The target was a bacterial DUF1858 domain-containing protein. The site studied here was a largely helical patch, with adjoining loops, that mixed hydrophobic and charged side chains.

Target sequence: MGIEMKPKLTHNTLLQELLEKYEETFEILYPYGLNKLIENDILEIVAPRLTLEGFFRLFDISEEDRDKIWKEINKIVKKYSAMYEI

Starting nanobody (VHH): EVQLVESGGGLVQPGGSLRLSCAASGRTSGILLMAWYRQAPGKGRELVAGILKNLPIWYADSVKGRFTISRDNAKNTLYLQMNSLRPEDTAVYYCVADLSENVDDEGGKPSDNAYWGQGTLVTVSS

Every statement about binding came from a computed assessment of a predicted structure, and nothing was measured. Residues are numbered sequentially along each chain, not by an antibody scheme. All swaps were in the binder, and "the parent" means the best design at that point.

## Candidate 1: I57T, D105L

Ile57 in CDR2 rested on target Leu58, while Asp105 in CDR3 only grazed target Thr51 and Arg57. Computed binding went up, and this became the parent.

The pose shifted. Thr57 kept the old contact, Leu105 met target Val46, and Glu106 reached target Leu50. Binder Ser100 and Val103 gained backbone hydrogen bonds to target Arg49, though Leu52 left target Ile42. A hydrophobic residue at 105 plausibly suited this surface, but neither swap was tested alone.

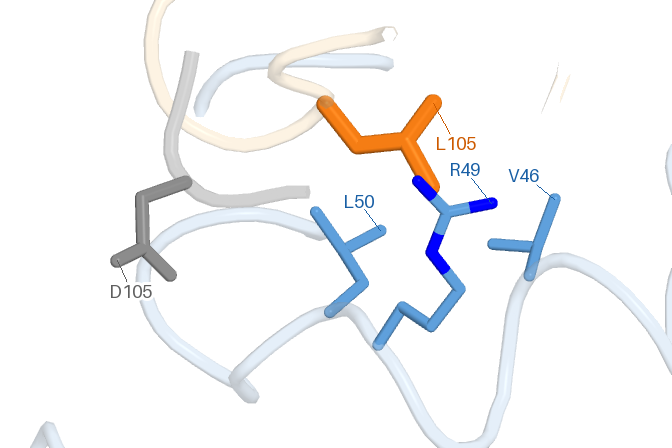
D105L near target Val46, Arg49 and Leu50, with the old binder laid onto the new pose (old side chain gray, new orange, target blue). Here and below, any dashes link polar atoms that lie close in one sampled model; the text goes by what most predictions agree on, which may be fewer bonds.

## Candidate 2: W58N

Trp58 in CDR2 lay against target Leu58. With asparagine there, the design was more likely to bind, by the model, and the swap was kept.

Asn58 barely reached target Arg57 and Leu58, and Leu105 lost target Val46, but framework Lys64 gained a salt bridge to target Asp60. Removing the bulky ring may have let the framework settle closer.

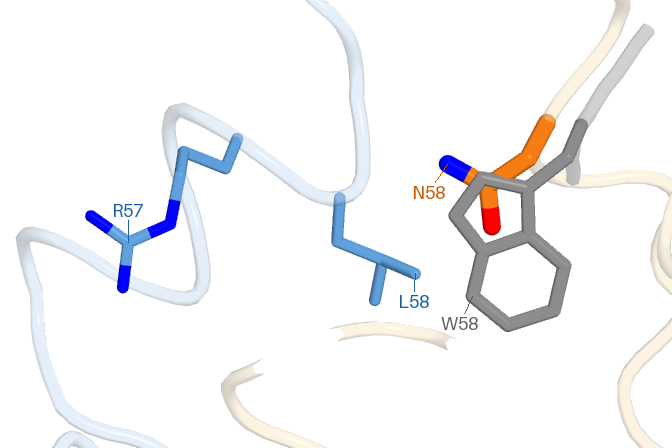
W58N beside target Arg57 and Leu58.

## Candidate 3: S100H, E106F

In CDR3, Ser100 hydrogen-bonded to target Arg49. Glu106 touched target Leu50, hydrogen-bonded to Thr51 and formed a salt bridge with Arg57. Computed binding went down.

His100 kept only the backbone bond, and Phe106 simply leaned on target Thr51. Losing the carboxylate's polar contacts was a likely cost, though both swaps could have contributed.

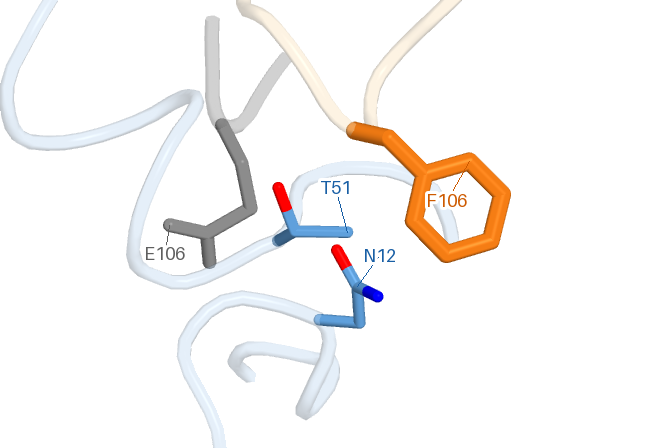
E106F near target Asn12 and Thr51, with the old binder laid onto the new pose.

## Candidate 4: K53Y, L55F, S100W, V103D

In CDR2, Lys53 touched target Ile42, and Leu55 sat among target Lys36, Asn40, Ile42 and Phe59. Ser100 and Val103 made backbone bonds to target Arg49. The model rated this candidate far less likely to bind.

No reliable pose emerged. Three new aromatic side chains may have crowded the interface.

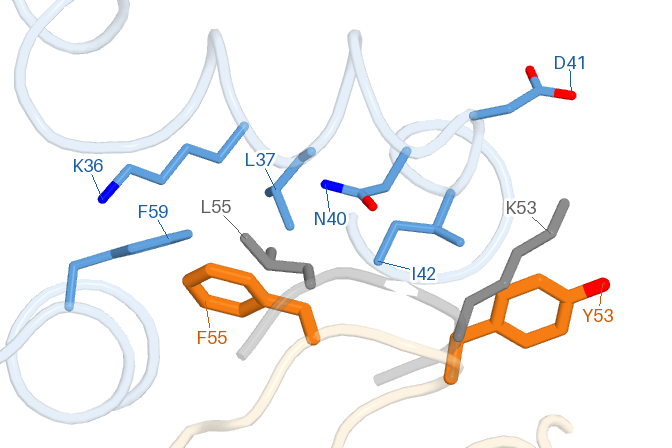
L55F and K53Y near target Lys36, Asn40, Ile42 and Phe59.

## Candidate 5: T57I, V103S, L105F, E106G

Thr57 contacted target Leu58, Val103 and Leu105 engaged target Arg49, and Glu106 held target Thr51 and Arg57. Together, the swaps lowered computed binding.

Ile57 kept its contact and Phe105 spread over target Val46, Arg49 and Leu50. However, Ser103 lost the backbone bond and Gly106 had no steady partner. The extra packing apparently could not offset the missing polar contacts.

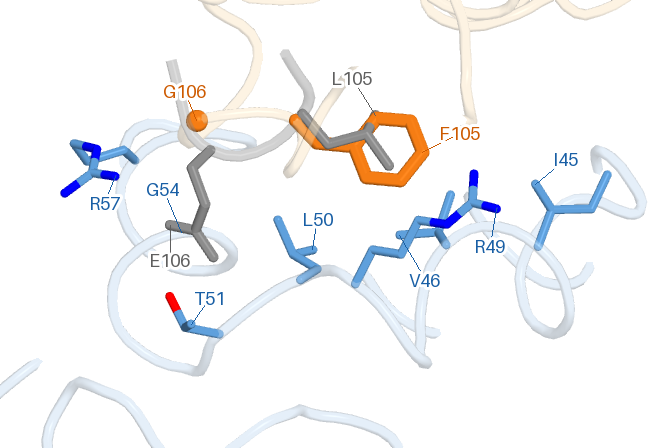
E106G and L105F near target Val46, Arg49, Leu50, Thr51 and Arg57.

## Candidate 6: L32F, E106K

Leu32 in CDR1 brushed target Ile45, and Glu106 paired with target Thr51 and Arg57. The resulting design was less likely to bind, by the model.

Phe32 covered target Ile42, Ile45 and Val46, but Lys106 merely touched target Thr51, and Val103 lost its backbone bond. A positive charge near target Arg57 was probably unfavorable, although that swap was not isolated.

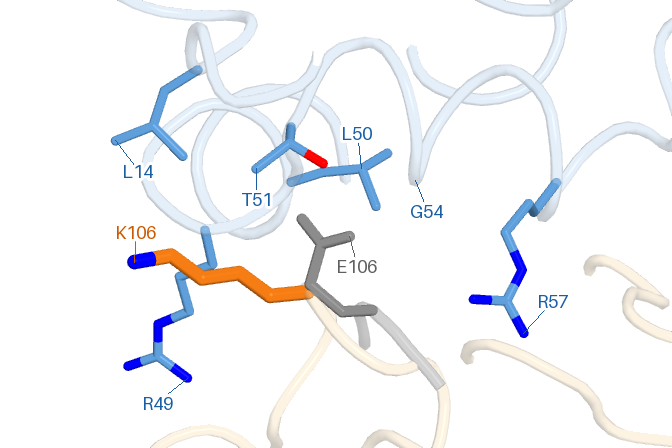
E106K near target Arg49, Thr51, Gly54 and Arg57.

## Candidate 7: V103P

Val103 made a backbone hydrogen bond to target Arg49. This single swap sent computed binding down.

Pro103 hardly touched that arginine, and Glu106 lost both its bond to the target Thr51 backbone and its salt bridge. Proline lacks an amide hydrogen and restricts the backbone, so it may have reshaped this stretch of CDR3.

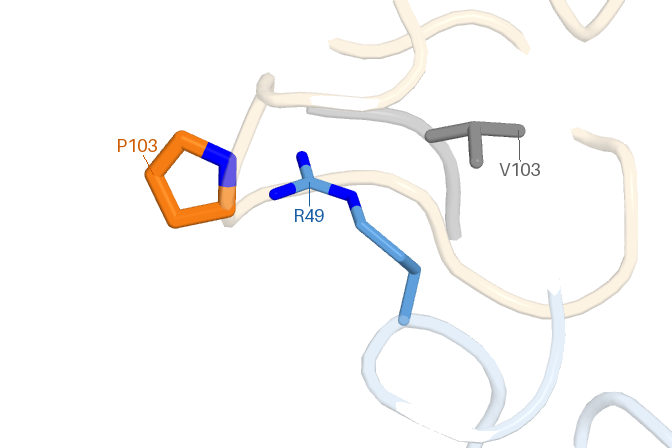
V103P beside target Arg49, with the old binder laid onto the new pose.

## Candidate 8: L32H, N54V, L55I, L105N

Leu32 and Asn54 skimmed target Ile45 and Asn40, respectively. Leu55 packed around target Lys36 and Ile42, and Leu105 against target Arg49. Computed binding fell sharply.

The model could not place the binder confidently, so contacts offered no explanation. Polar residues at 32 and 105 might have matched the nearby hydrophobic surface poorly.

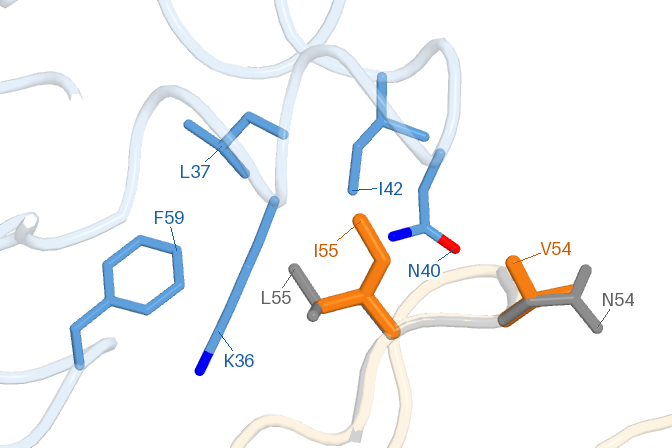
L55I and N54V, laid onto the parent's pose, near target Lys36, Asn40 and Ile42.

## Candidate 9: L32V, L52P, N58I, V103Y

Leu32 and Asn58 made only glancing contacts, Leu52 in CDR2 rested on target Leu58, and Val103 bonded to target Arg49. By the model, binding became far less likely.

There was no trustworthy pose to inspect. Proline could have distorted CDR2, but any of the swaps might have been responsible.

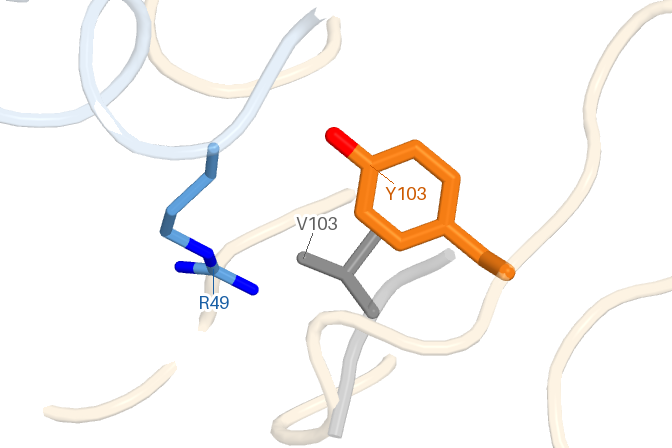
V103Y, laid onto the parent's pose, beside target Arg49.

## Candidate 10: N54Y, L55I, T57I, L105V

Asn54 grazed target Asn40, while Leu55 touched target Lys36, Asn40, Ile42 and Phe59. Thr57 lay on target Leu58, and Leu105 on target Arg49. Computed binding rose greatly, making this the new parent.

Tyr54 made a backbone hydrogen bond to target Asn40, and Ile55 nestled against target Lys36, Leu37 and Asn40. Val105 contacted target Val46, Arg49 and Leu50, whereas Ile57 scarcely reached target Leu58. Leu52 left that leucine to join Leu32 on target Ile42, and Lys53 gained target Asn40.

A better fit across all three loops seemed likely, with no single swap earning the credit. L55I and T57I had both appeared in losing candidates, a reminder that a combination's result says little about each member.

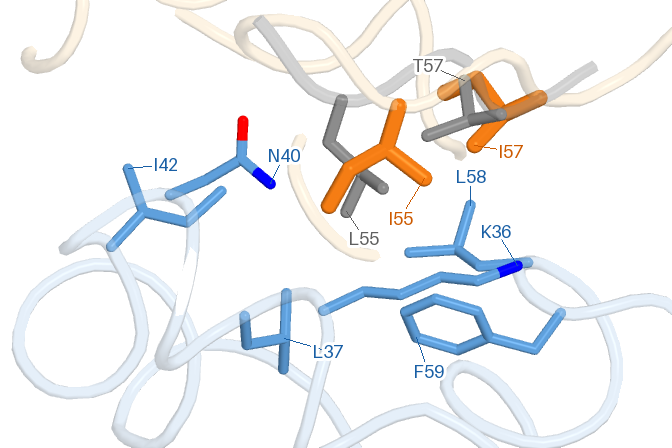
L55I and T57I near target Lys36, Leu37, Asn40 and Leu58.

## Candidate 11: K53T, E101W, E106L, G108I

Lys53 touched target Asn40 and Ile42, and Glu106 bonded to target Thr51, Gly54 and Arg57. Glu101 and Gly108 brushed target Arg49 and Leu58, respectively. This combination was much less likely to bind, by the model.

Its pose was uncertain. Leucine could not supply Glu106's polar bonds, which may explain part of the drop.

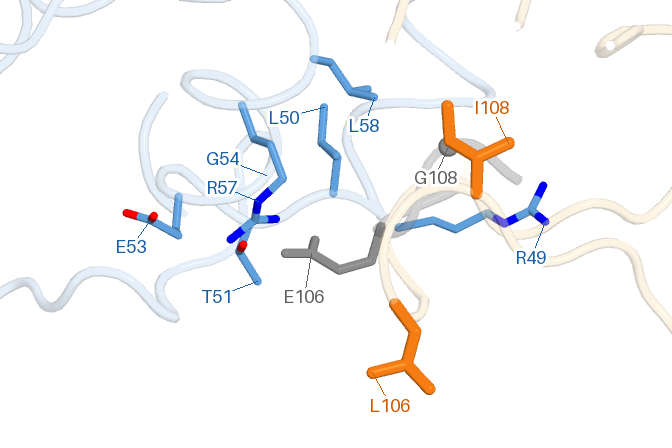
E106L and G108I, laid onto the parent's pose, near target Thr51, Gly54, Arg57 and Leu58.

## Candidate 12: S100E

Ser100 made a backbone hydrogen bond to target Arg49. Computed binding stayed about level, and the parent was retained.

Glu100 kept the bond and added packing on target Ile45, without forming a salt bridge. The backbone probably mattered more than the side chain here.

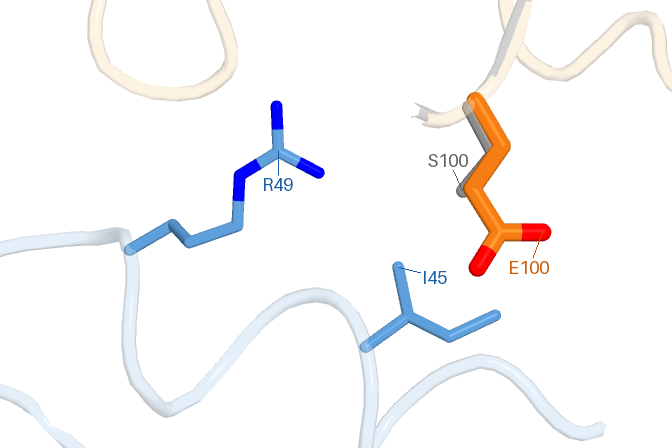
S100E beside target Ile45 and Arg49.

## Candidate 13: Y54Q

Tyr54 held target Asn40 through a backbone hydrogen bond. The model found the glutamine version about as likely to bind, so it was not carried forward.

Gln54 made the same bond, although Leu52 lost target Ile42. The aromatic ring therefore appeared dispensable.

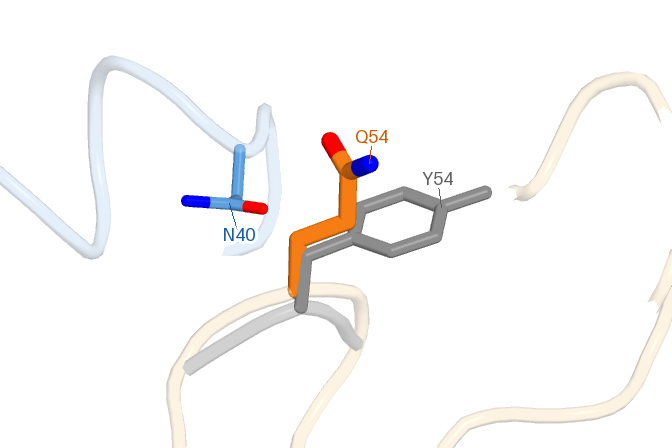
Y54Q beside target Asn40.

## Candidate 14: L32N, L52V, Y54N, S100G

Both leucines rested on target Ile42, while Tyr54 and Ser100 made backbone bonds to target Asn40 and Arg49. A large fall in computed binding followed.

No dependable pose was found. Reduced hydrophobic cover over target Ile42 and a floppier CDR3 were possible causes.

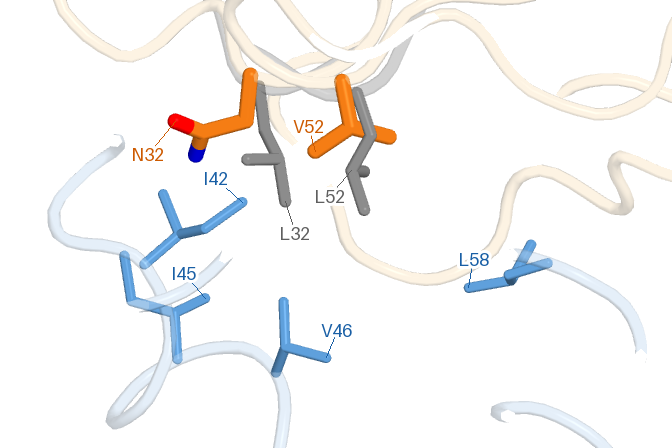
L52V and L32N, laid onto the parent's pose, near target Ile42, Ile45, Val46 and Leu58.

## Candidate 15: L52V, I57N, N58D, V105E

Leu52 contacted target Ile42, and Ile57 and Asn58 skimmed target Leu58. Val105 sat against target Val46, Arg49 and Leu50. The candidate came out far less likely to bind in the model.

Its placement was too uncertain to read. Charge at the largely hydrophobic 105 contact may have hurt, as may shortening Leu52.

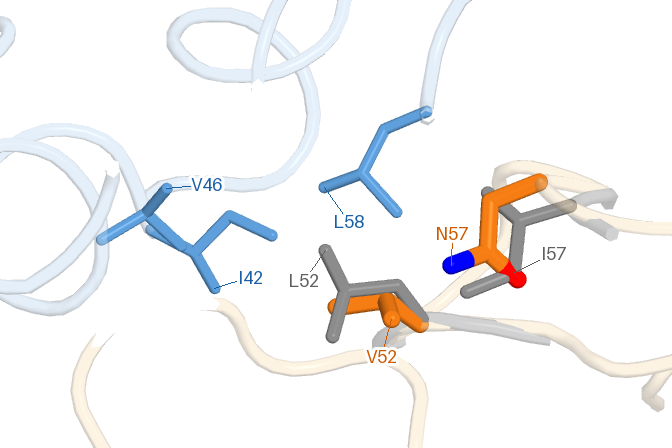
L52V and I57N, laid onto the parent's pose, near target Ile42, Val46 and Leu58.

## Candidate 16: G108S

Gly108 in CDR3 lightly touched target Leu58. Computed binding was essentially unchanged, and the parent stayed.

Ser108 remained just as peripheral, which probably explained the tolerance. Leu52 picked up target Leu58 with no evident benefit.

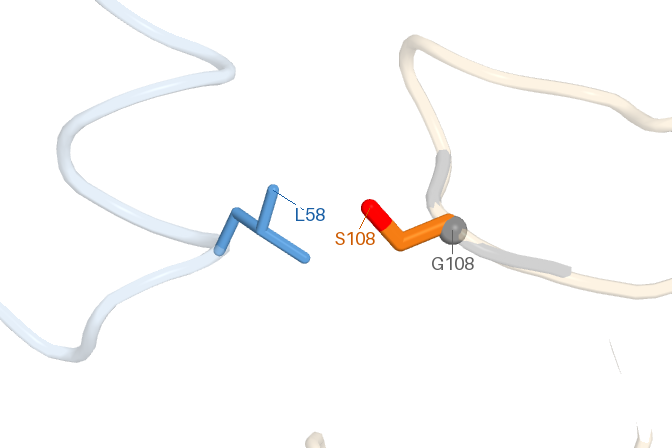
G108S beside target Leu58.

## What the predictions favored

Candidate 10 was the best overall, and far more likely to bind than the start, by the model. It carried N54Y, L55I, W58N and D105V, with position 57 back at isoleucine.

Final sequence: EVQLVESGGGLVQPGGSLRLSCAASGRTSGILLMAWYRQAPGKGRELVAGILKYIPINYADSVKGRFTISRDNAKNTLYLQMNSLRPEDTAVYYCVADLSENVDVEGGKPSDNAYWGQGTLVTVSS

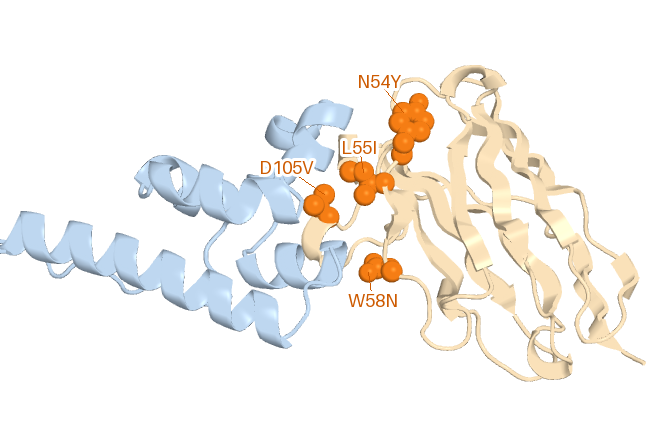
The final complex, with the target pale blue, the binder pale orange and side chains differing from the start as orange spheres.

In CDR3, the predictions favored glutamate at 106, hydrogen-bonding to target Thr51 and Gly54 and pairing with target Arg57. Every candidate that replaced it did worse, though always alongside other swaps. They also favored a hydrophobic residue such as valine at 105, against target Val46, Arg49 and Leu50.

In the other loops, the preferred design placed Leu32, Leu52 and Lys53 around target Ile42, with Ile55 against target Lys36 and Leu37. Asparagine beat tryptophan at 58, accompanied by the salt bridge from Lys64 to target Asp60.

Backbone bonds linked binder position 54 to target Asn40, and positions 100 and 103 to target Arg49. Tyrosine or glutamine served at 54, and serine or glutamate at 100. The predictions argued against proline at 103 and losing the acid at 106, and more tentatively against polar residues at 32 or 105 and replacing Leu52.